# An antibody Fv against a bacterial DUF2185 protein

We start with an antibody Fv that lays its heavy-chain loops across an acidic stretch of its target, a bacterial DUF2185 domain-containing protein. Structures and outcomes alike are computed, so every statement about binding is a prediction rather than a measurement.

The target: MADFDKHSHTPAFVCPHVFREERPVKLVSHADGDWQFLCGEIDHFEDGHVVGLAHLLERDPGLLVLADLATGWEAERDGVGATWRRLPCAPND

The starting design: VH: EVQLVQSGAEVKKPGESLKISCRGSGYKFRSSMVGWVRQMPGKGLEWMGIIIVLSSNARYSPSFQGQVTISADKSINTAYLQWSSLKASDTAMYYCARVKQDYSRRAKILDYWGQGTLVTVSS VL: DIQMTQSPSSLSASVGDRVTITCRASQSVSNNLNWYQQKPGKTPKLLIYAASRLRSGVPSRFSGSGSGTDFTLTISSLQPEDFATYYCQQFNSYALSSFGQGTKVEIK

Folding the sequences together gives this model.
Amino acid sequence: MADFDKHSHTPAFVCPHVFREERPVKLVSHADGDWQFLCGEIDHFEDGHVVGLAHLLERDPGLLVLADLATGWEAERDGVGATWRRLPCAPND
Amino acid sequence: EVQLVQSGAEVKKPGESLKISCRGSGYKFRSSMVGWVRQMPGKGLEWMGIIIVLSSNARYSPSFQGQVTISADKSINTAYLQWSSLKASDTAMYYCARVKQDYSRRAKILDYWGQGTLVTVSS
Amino acid sequence: DIQMTQSPSSLSASVGDRVTITCRASQSVSNNLNWYQQKPGKTPKLLIYAASRLRSGVPSRFSGSGSGTDFTLTISSLQPEDFATYYCQQFNSYALSSFGQGTKVEIK
């Protein structure tokens, strides 16, 4: 929560497609205190990357509406400009 | 809720073909990866392989390469494990599991498991 | 091709005991090591990932440590529900993942 501030050096973990700016962020996960910004599709075997959160917010200010996304939650949208749908991260069985 | 539901138990004879299924629900199955794990009676867990559902790109553990086929039908949220010719040594419990990548820790985990499909191959 | 050697293969312990299970990889897997619990007749359950991170909802008596080739799962005070078989898994690559042989924890 507090680490989502655009002045923070909070690490933002990104999938390869977001890192390379090939796809927009469509899935955001806040789990275990960490923030992941993902394209929402998996179609290759490749590890992700880390970037500064401020860097992502400059490119997509629409992510700021998720500043109150609590740990244990994720958010998903159909595309840039679409409404975010919030849901709990998948629980342990 | 996230669920993986597998097809029911199978009793087969050597030489027969078999295709077992794993249907996912409660998440975007088509944008996910599914792994397969074998457990022979009284034995431990063995990694068989993985599929990226969206692209149908499958990779196999060396022990299972050429022995089974892993496939998926993203239109019905289902992954498959199949044999063209079963052997008695294929008798085992077979699990599917969701493979999740946690980019923040560069971790790959099996966080949700199907209930298992018992395959018995005997004459 | 990474072999995971888990020890001991079984152990007997009493409620309240400290239990330690080890897992050794034939080559470095960095911190790409998970621990699973499997009770008889049940599906495996993820306990620990990335060597030391507890899955949400896992009791704090479970802890993991290690990196590279040597890893340890510790149960600080064994509870009745902890009698199970435990597996380590290296998941350094998608195709070449492998499990340890398992450690059965039985009531003394």
């Amino acid at each position: 929560m507090a680490d989502f501030d655009k002045h923070s050096h909070t690490p933002a973990f990104v999938c390869p497609h977001v890192f390379r700016e090939e796809r927009p962020v469509k899935l955001v996960s806040h789990a275990d205190g960490d923030w992941q910004f993902l394209c929402g599709e998996i179609d290759h075997f490749e590890d992700g990357h880390v970037v500064g959160l401020a860097h992502l917010l400059e490119r997509d200010p629409g992510l700021l509406v998720l500043a109150d996304l609590a740990t244990g939650w994720e958010a998903e949208r159909d595309g840039v400009g679409a409404t975010w749908r919030r849901l709990p991260c998948a629980p342990n069985d | 809720e996230v669920q993986l539901v597998q097809s029911g138990a199978e009793v087969k004879k050597p030489g027969e073909s078999l295709k077992i299924s794993c249907r996912g629900s409660g998440y975007k199955f088509r944008s996910s990866m599914v792994g397969w794990v074998r457990q022979m009676p009284g034995k431990g867990l063995e990694w068989m392989g993985i599929i990226i559902v969206l692209s149908s790109n499958a990779r196999y553990s060396p022990s299972f390469q050429g022995q089974v086929t892993i496939s998926a039908d993203k239109s019905i949220n289902t992954a498959y494990l199949q044999w063209s010719s079963l052997k008695a040594s294929d008798t085992a419990m077979y699990y599917c599991a969701r493979v999740k990548q946690d980019y923040s820790r560069r971790a790959k985990i099996l966080d949700y498991w199907g209930q298992g499909t018992l395959v018995t191959v005997s004459s | 091709d990474i072999q995971m050697t888990q020890s001991p293969s079984s152990l007997s312990a009493s409620v309240g005991d400290r239990v330690t299970i080890t897992c050794r990889a034939s080559q470095s897997v960095s911190n790409n090591l998970n621990w699973y619990q499997q009770k008889p007749g049940k599906t495996p359950k993820l306990l620990i990932y990335a060597a030391s991170r507890l899955r949400s909802g896992v009791p704090s008596r479970f802890s993991g440590s290690g990196s590279g080739t040597d890893f340890t799962l510790t149960i600080s005070s064994l509870q009745p529900e902890d009698f199970a078989t435990y597996y380590c898994q290296q998941f350094n690559s998608y195709a070449l993942s492998s499990f340890g042989q398992g450690t059965k924890v039985e009531i003394k």

Numbering runs sequentially along each chain. Binder residues are marked HC (heavy chain) or LC (light chain), and unmarked residues belong to the target.

Target F45 is surrounded by HC M33, I50, I52, N57 and R59, together with LC Y94. From CDR-H3, HC Y103 rests against C15, L38 and G48, while HC R105 and HC K108 form salt bridges with D34 and D47. Each trial modifies the current lead, the best design so far, and is compared with it.

## CDR-H2, CDR-H3 and their neighbours

Trial 1 is HC I52V + LC R53T + LC Y94H. The isoleucine lies along target residues I42 to F45, the arginine grazes D32, and the tyrosine meets F45. The design underperforms in silico. No reliable pose emerges, so we can neither read new contacts nor blame a particular substitution.

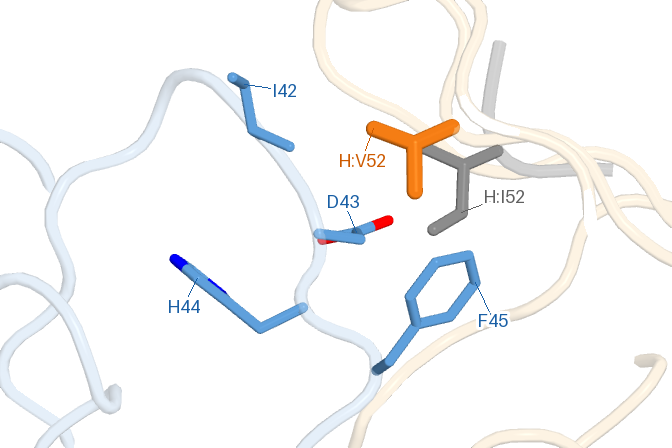
HC I52V beside target I42, D43, H44 and F45, with the old side chain gray, the new one orange and target residues blue. The close-ups each come from a single predicted structure, whose polar contacts are dashed; the text follows the consensus of the predictions, so the two can differ.

Trial 2, HC R106N, replaces a CDR-H3 arginine that only brushes G48. The modelled interaction gets stronger, and this becomes the current lead. The asparagine sits against D47 and hydrogen-bonds to the G48 backbone, although HC S31 loses its bond to G40. A short amide probably suits this close approach to the main chain better than a long, flexible cation.

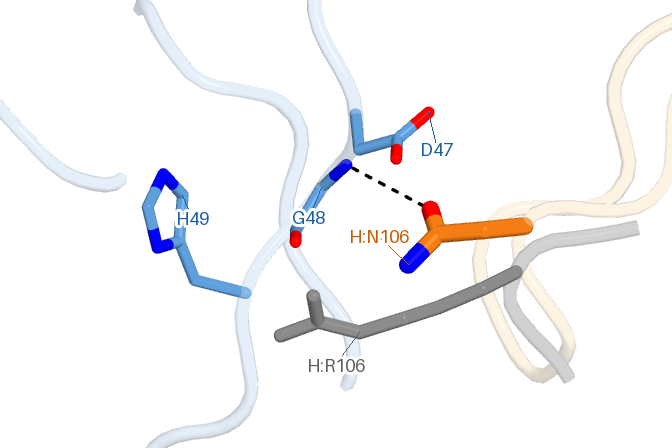
HC R106N with target D47, G48 and H49.

In trial 3, HC S55T + HC N57D + HC N106R changes a serine that skims D43, an asparagine touching F45, and the asparagine bonded to G48. The modelled interaction gets much weaker. The pose is too uncertain to interpret; undoing the previous gain plausibly contributes, but the other substitutions may too.

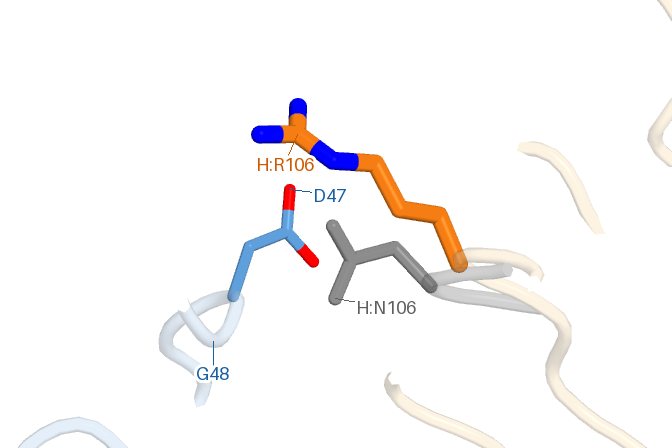
HC N106R with target D47 and G48.

Trial 4 tests HC A58D, at a CDR-H2 position with no stable target contact. It underperforms by a wide margin in silico. The aspartate makes no stable contact either, yet HC I50 loses F45 and HC I52 loses I42 and H44. The effect looks indirect, perhaps a disturbance of the loop that presents those side chains.

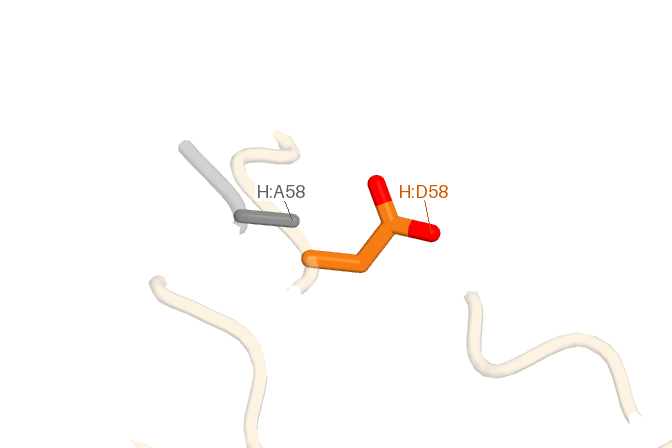
HC A58D, with no target residue near enough to draw.

Trial 5 combines HC R59K + HC R105V + LC Y94F. HC R59 and LC Y94 flank F45, and HC R105 pairs with D34. The modelled interaction weakens. Both replacements beside F45 still reach it, but valine cannot form a salt bridge, and LC R53 takes up D34 instead. CDR-H2 also loses contacts with I42 and D43, so there are several possible causes.

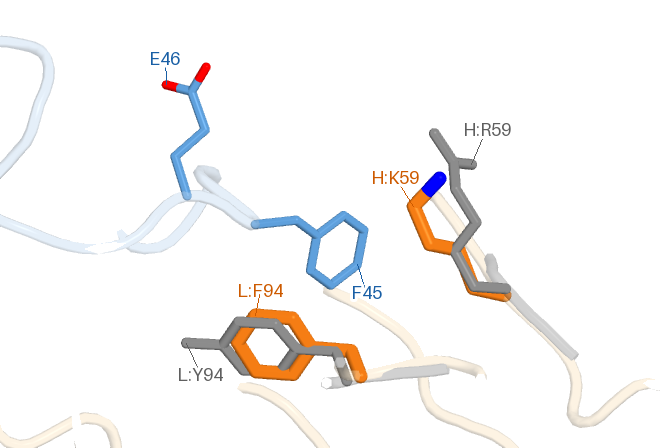
LC Y94F and HC R59K with target F45 and E46.

## Around target F45, E46 and D47

Trial 6 brings in LC N32R, where the CDR-L1 asparagine has no lasting contact. In silico, it underperforms the current lead. The arginine does form a salt bridge with D47, but HC I52 loses I42 and HC L54 loses E41. Apparently the new charge pair does not pay for the packing lost elsewhere.

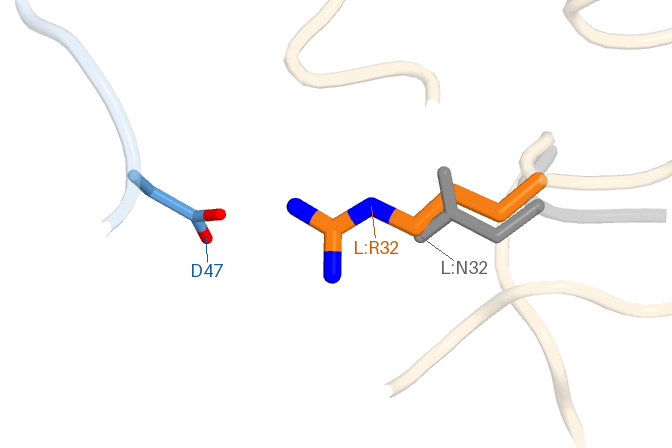
LC N32R with target D47.

Trial 7, HC Q101N, shortens a glutamine that lightly touches E46, D47 and G48. The modelled interaction gets weaker. The asparagine only grazes Q36 and E46, while HC S31 regains its bond to G40. In this setting the shorter amide finds no firm partner, though the contacts do not clearly explain the decline.

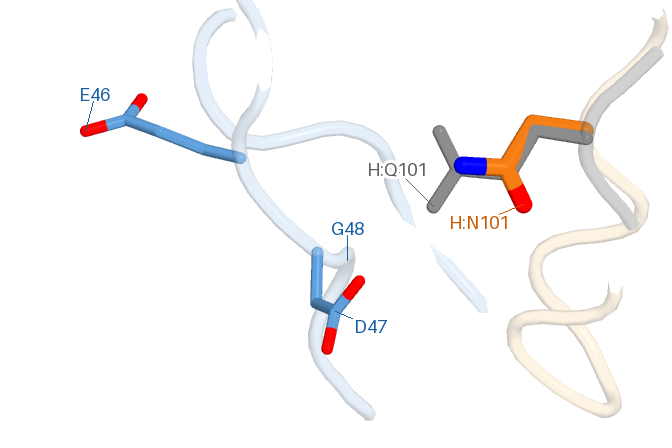
HC Q101N with target E46, D47 and G48.

Trial 8 takes HC N57D alone, putting a charge on a residue that lies against F45. The modelled interaction is essentially unchanged, and we keep the current lead. Contact with F45 becomes marginal, suggesting that it contributes little here.

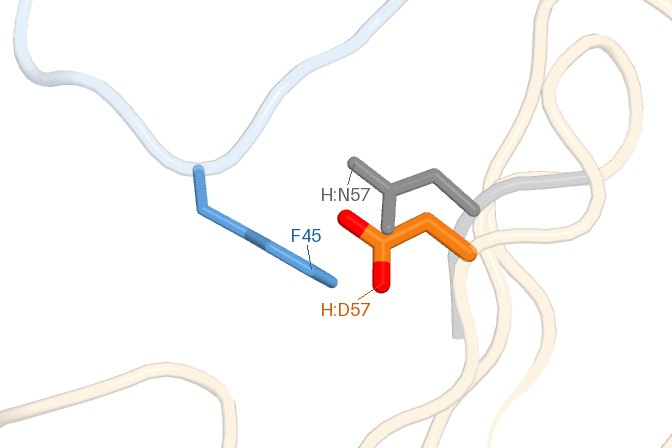
HC N57D with target F45.

Trial 9 isolates HC R59K, another neighbour of F45. This design underperforms in silico. Lysine still touches the ring, and LC R53 gains a salt bridge with D34, so the contacts alone do not explain it. Arginine's flat guanidinium group may simply suit an aromatic face better.

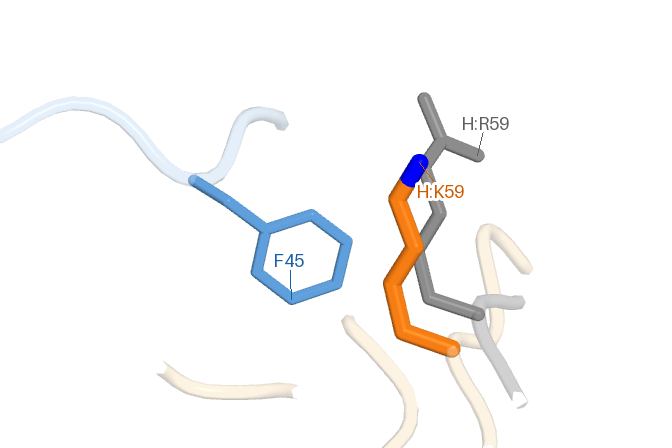
HC R59K with target F45.

Trial 10 joins HC N57D + LC N32R + LC Y94N. HC N57 and LC Y94 touch F45, while LC N32 has no steady partner. The combination outperforms in silico and becomes the current lead. HC D57 stays against F45, LC R32 pairs with D47, and LC N94 makes no stable contact. HC S31 now bonds to the backbones of E41 and D43, and HC M33 shifts from I42 to D43.

Neither HC N57D nor LC N32R helped alone. Removing the bulky tyrosine may let the target settle differently, but LC Y94N is not isolated, so the credit belongs to the set.

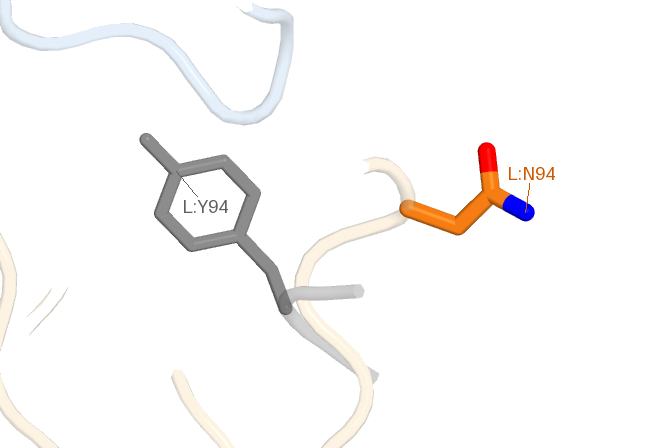
LC Y94N, with the old binder laid onto the new pose and no target residue near enough to draw.

Trial 11 is LC S93H, at a serine on the fringe of F45, E46 and D47. The modelled interaction holds level, so the substitution is not kept. Histidine skims the same residues, and its ring seems to find nothing more to engage.

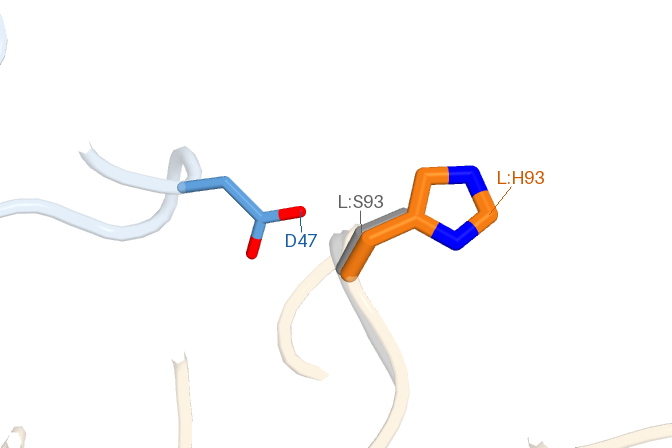
LC S93H with target D47.

Trial 12 applies HC Q101N to the current lead, where the glutamine now hydrogen-bonds to the E46 backbone. The modelled interaction strengthens, and we carry the substitution forward. The asparagine bonds to D43 and the H44 backbone, HC Y103 gains a bond to D43, and HC M33 reaches H44. This same substitution underperformed in trial 7; the rearrangement in trial 10 probably brought partners within reach of the shorter amide.

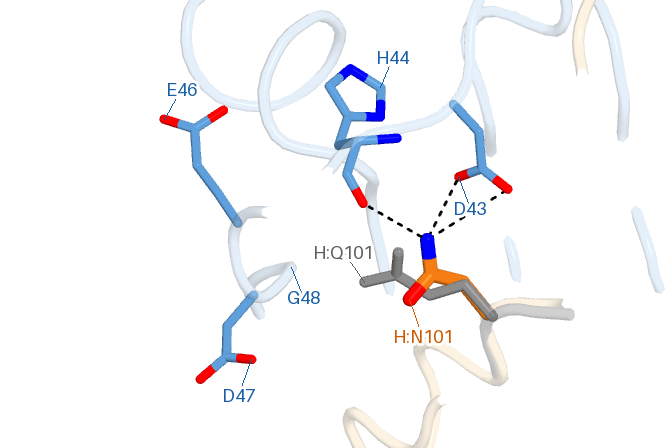
HC Q101N with target D43, H44, E46, D47 and G48.

## Charge pairs and the rim of the interface

Trial 13, HC R105K, exchanges the cation paired with D34. It performs about equally in silico and is not adopted. Lysine preserves the salt bridge, suggesting that charge matters more than shape here.

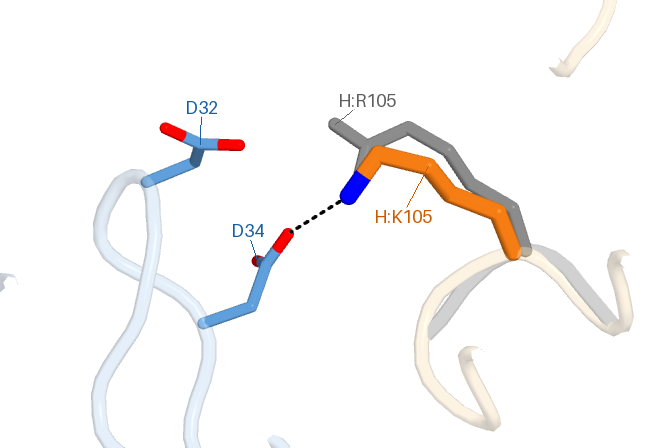
HC R105K with target D32 and D34.

Trial 14 makes HC K28Y in CDR-H1. This lysine began in a salt bridge with E76 but now only brushes E76 and G40. The modelled interaction gets weaker. Tyrosine merely grazes E76, HC S31 loses its bond to the E41 backbone, and HC M33 loses H44. A positive charge may help near this acidic surface even without close pairing.

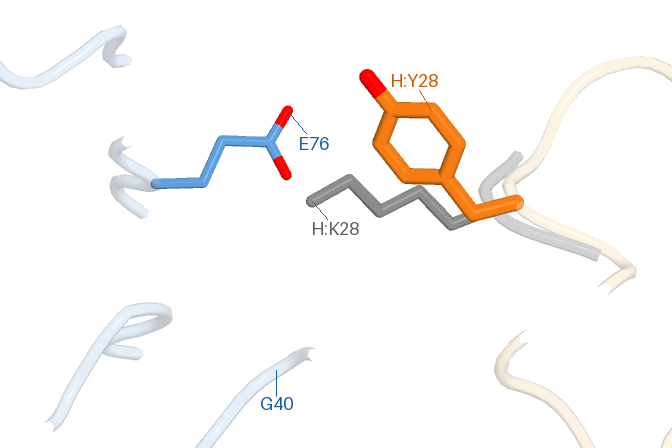
HC K28Y with target G40 and E76.

Trial 15 tries LC R32K at the salt bridge with D47. The modelled interaction hardly moves, and arginine stays. Lysine makes the same bridge, so either cation appears adequate.

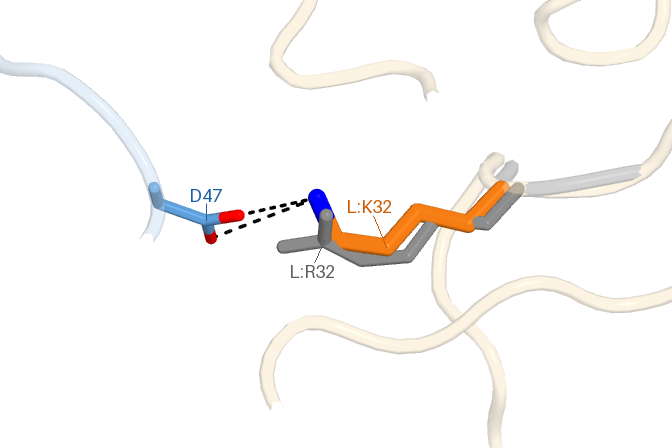
LC R32K with target D47.

In trial 16, HC L54F enlarges a leucine resting against I42. In silico it matches the current lead without displacing it. Phenylalanine keeps that contact, while HC I52 gains D43 and HC M33 loses H44. The extra hydrophobic bulk seems tolerated but unrewarded.

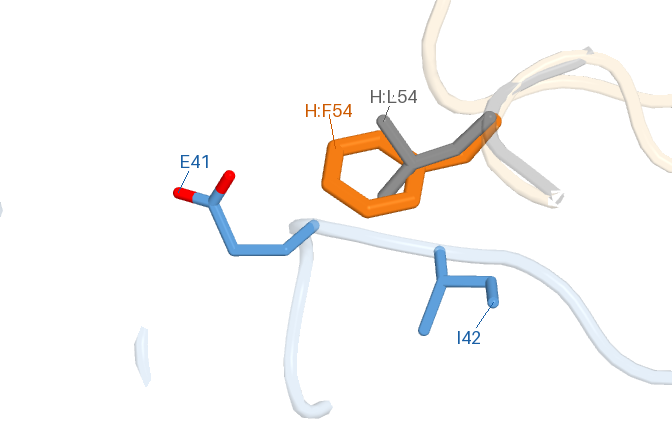
HC L54F with target E41 and I42.

Trial 17 is HC D57Y + HC R59H + LC R55N. The HC residues both touch F45, and the LC arginine lies against N92. The modelled interaction gets far weaker. HC Y57 and LC N55 keep those partners, but HC H59 no longer holds F45, and HC I52 and L54 both lose I42. Losing HC R59 is a plausible cause given trial 9, though we cannot separate the substitutions.

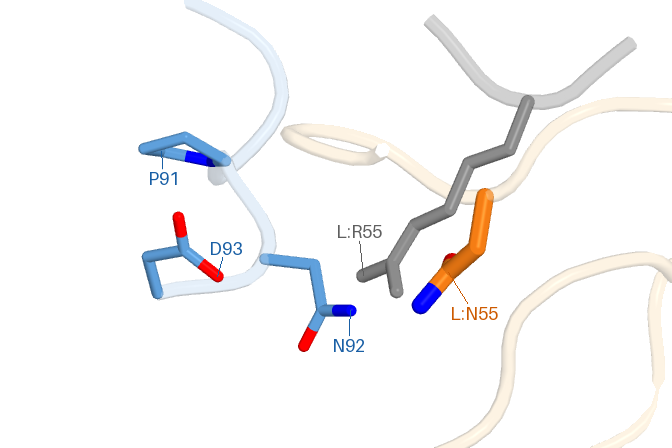
LC R55N with target P91, N92 and D93.

## What this target wants

The best design comes from trial 12 and carries HC N57D + HC Q101N + HC R106N + LC N32R + LC Y94N. It far outperforms the starting design in silico, with a confidently predicted interface.

Its sequence: VH: EVQLVQSGAEVKKPGESLKISCRGSGYKFRSSMVGWVRQMPGKGLEWMGIIIVLSSDARYSPSFQGQVTISADKSINTAYLQWSSLKASDTAMYYCARVKNDYSRNAKILDYWGQGTLVTVSS VL: DIQMTQSPSSLSASVGDRVTITCRASQSVSNRLNWYQQKPGKTPKLLIYAASRLRSGVPSRFSGSGSGTDFTLTISSLQPEDFATYYCQQFNSNALSSFGQGTKVEIK

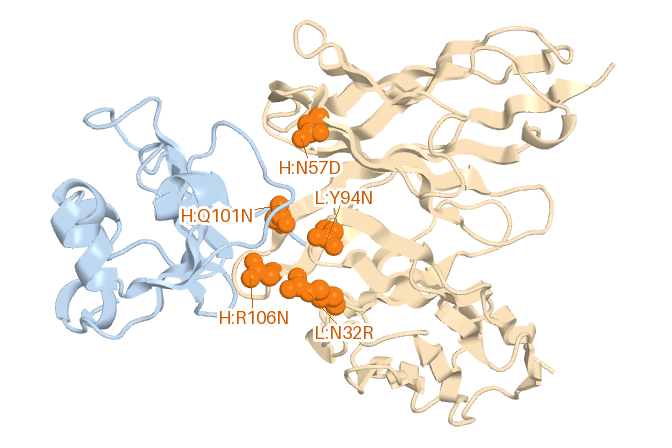
The final complex, with the target pale blue, the binder pale orange and side chains that differ from the start as orange spheres.

The predictions favor enclosing F45 and its neighbours with hydrophobic side chains at HC 33, 50 and 52, backed by arginine at HC 59 and leucine or phenylalanine at HC 54 against I42. HC Y103 spans C15, Q36, L38 and G48, although no trial tests its replacement.

Along the target loop from D43 to G48, they favor short amides that can bond to the backbone: asparagine at HC 106, and at HC 101 once HC D57, LC R32 and LC N94 are in place. In that setting, either arginine or lysine serves at HC 105 opposite D34 and at LC 32 opposite D47.

They disfavor aspartate at HC 58, lysine at HC 59 and tyrosine at HC 28. They also caution against adding a salt bridge at the expense of CDR-H2 packing around I42, which is lost in several designs predicted to bind more weakly.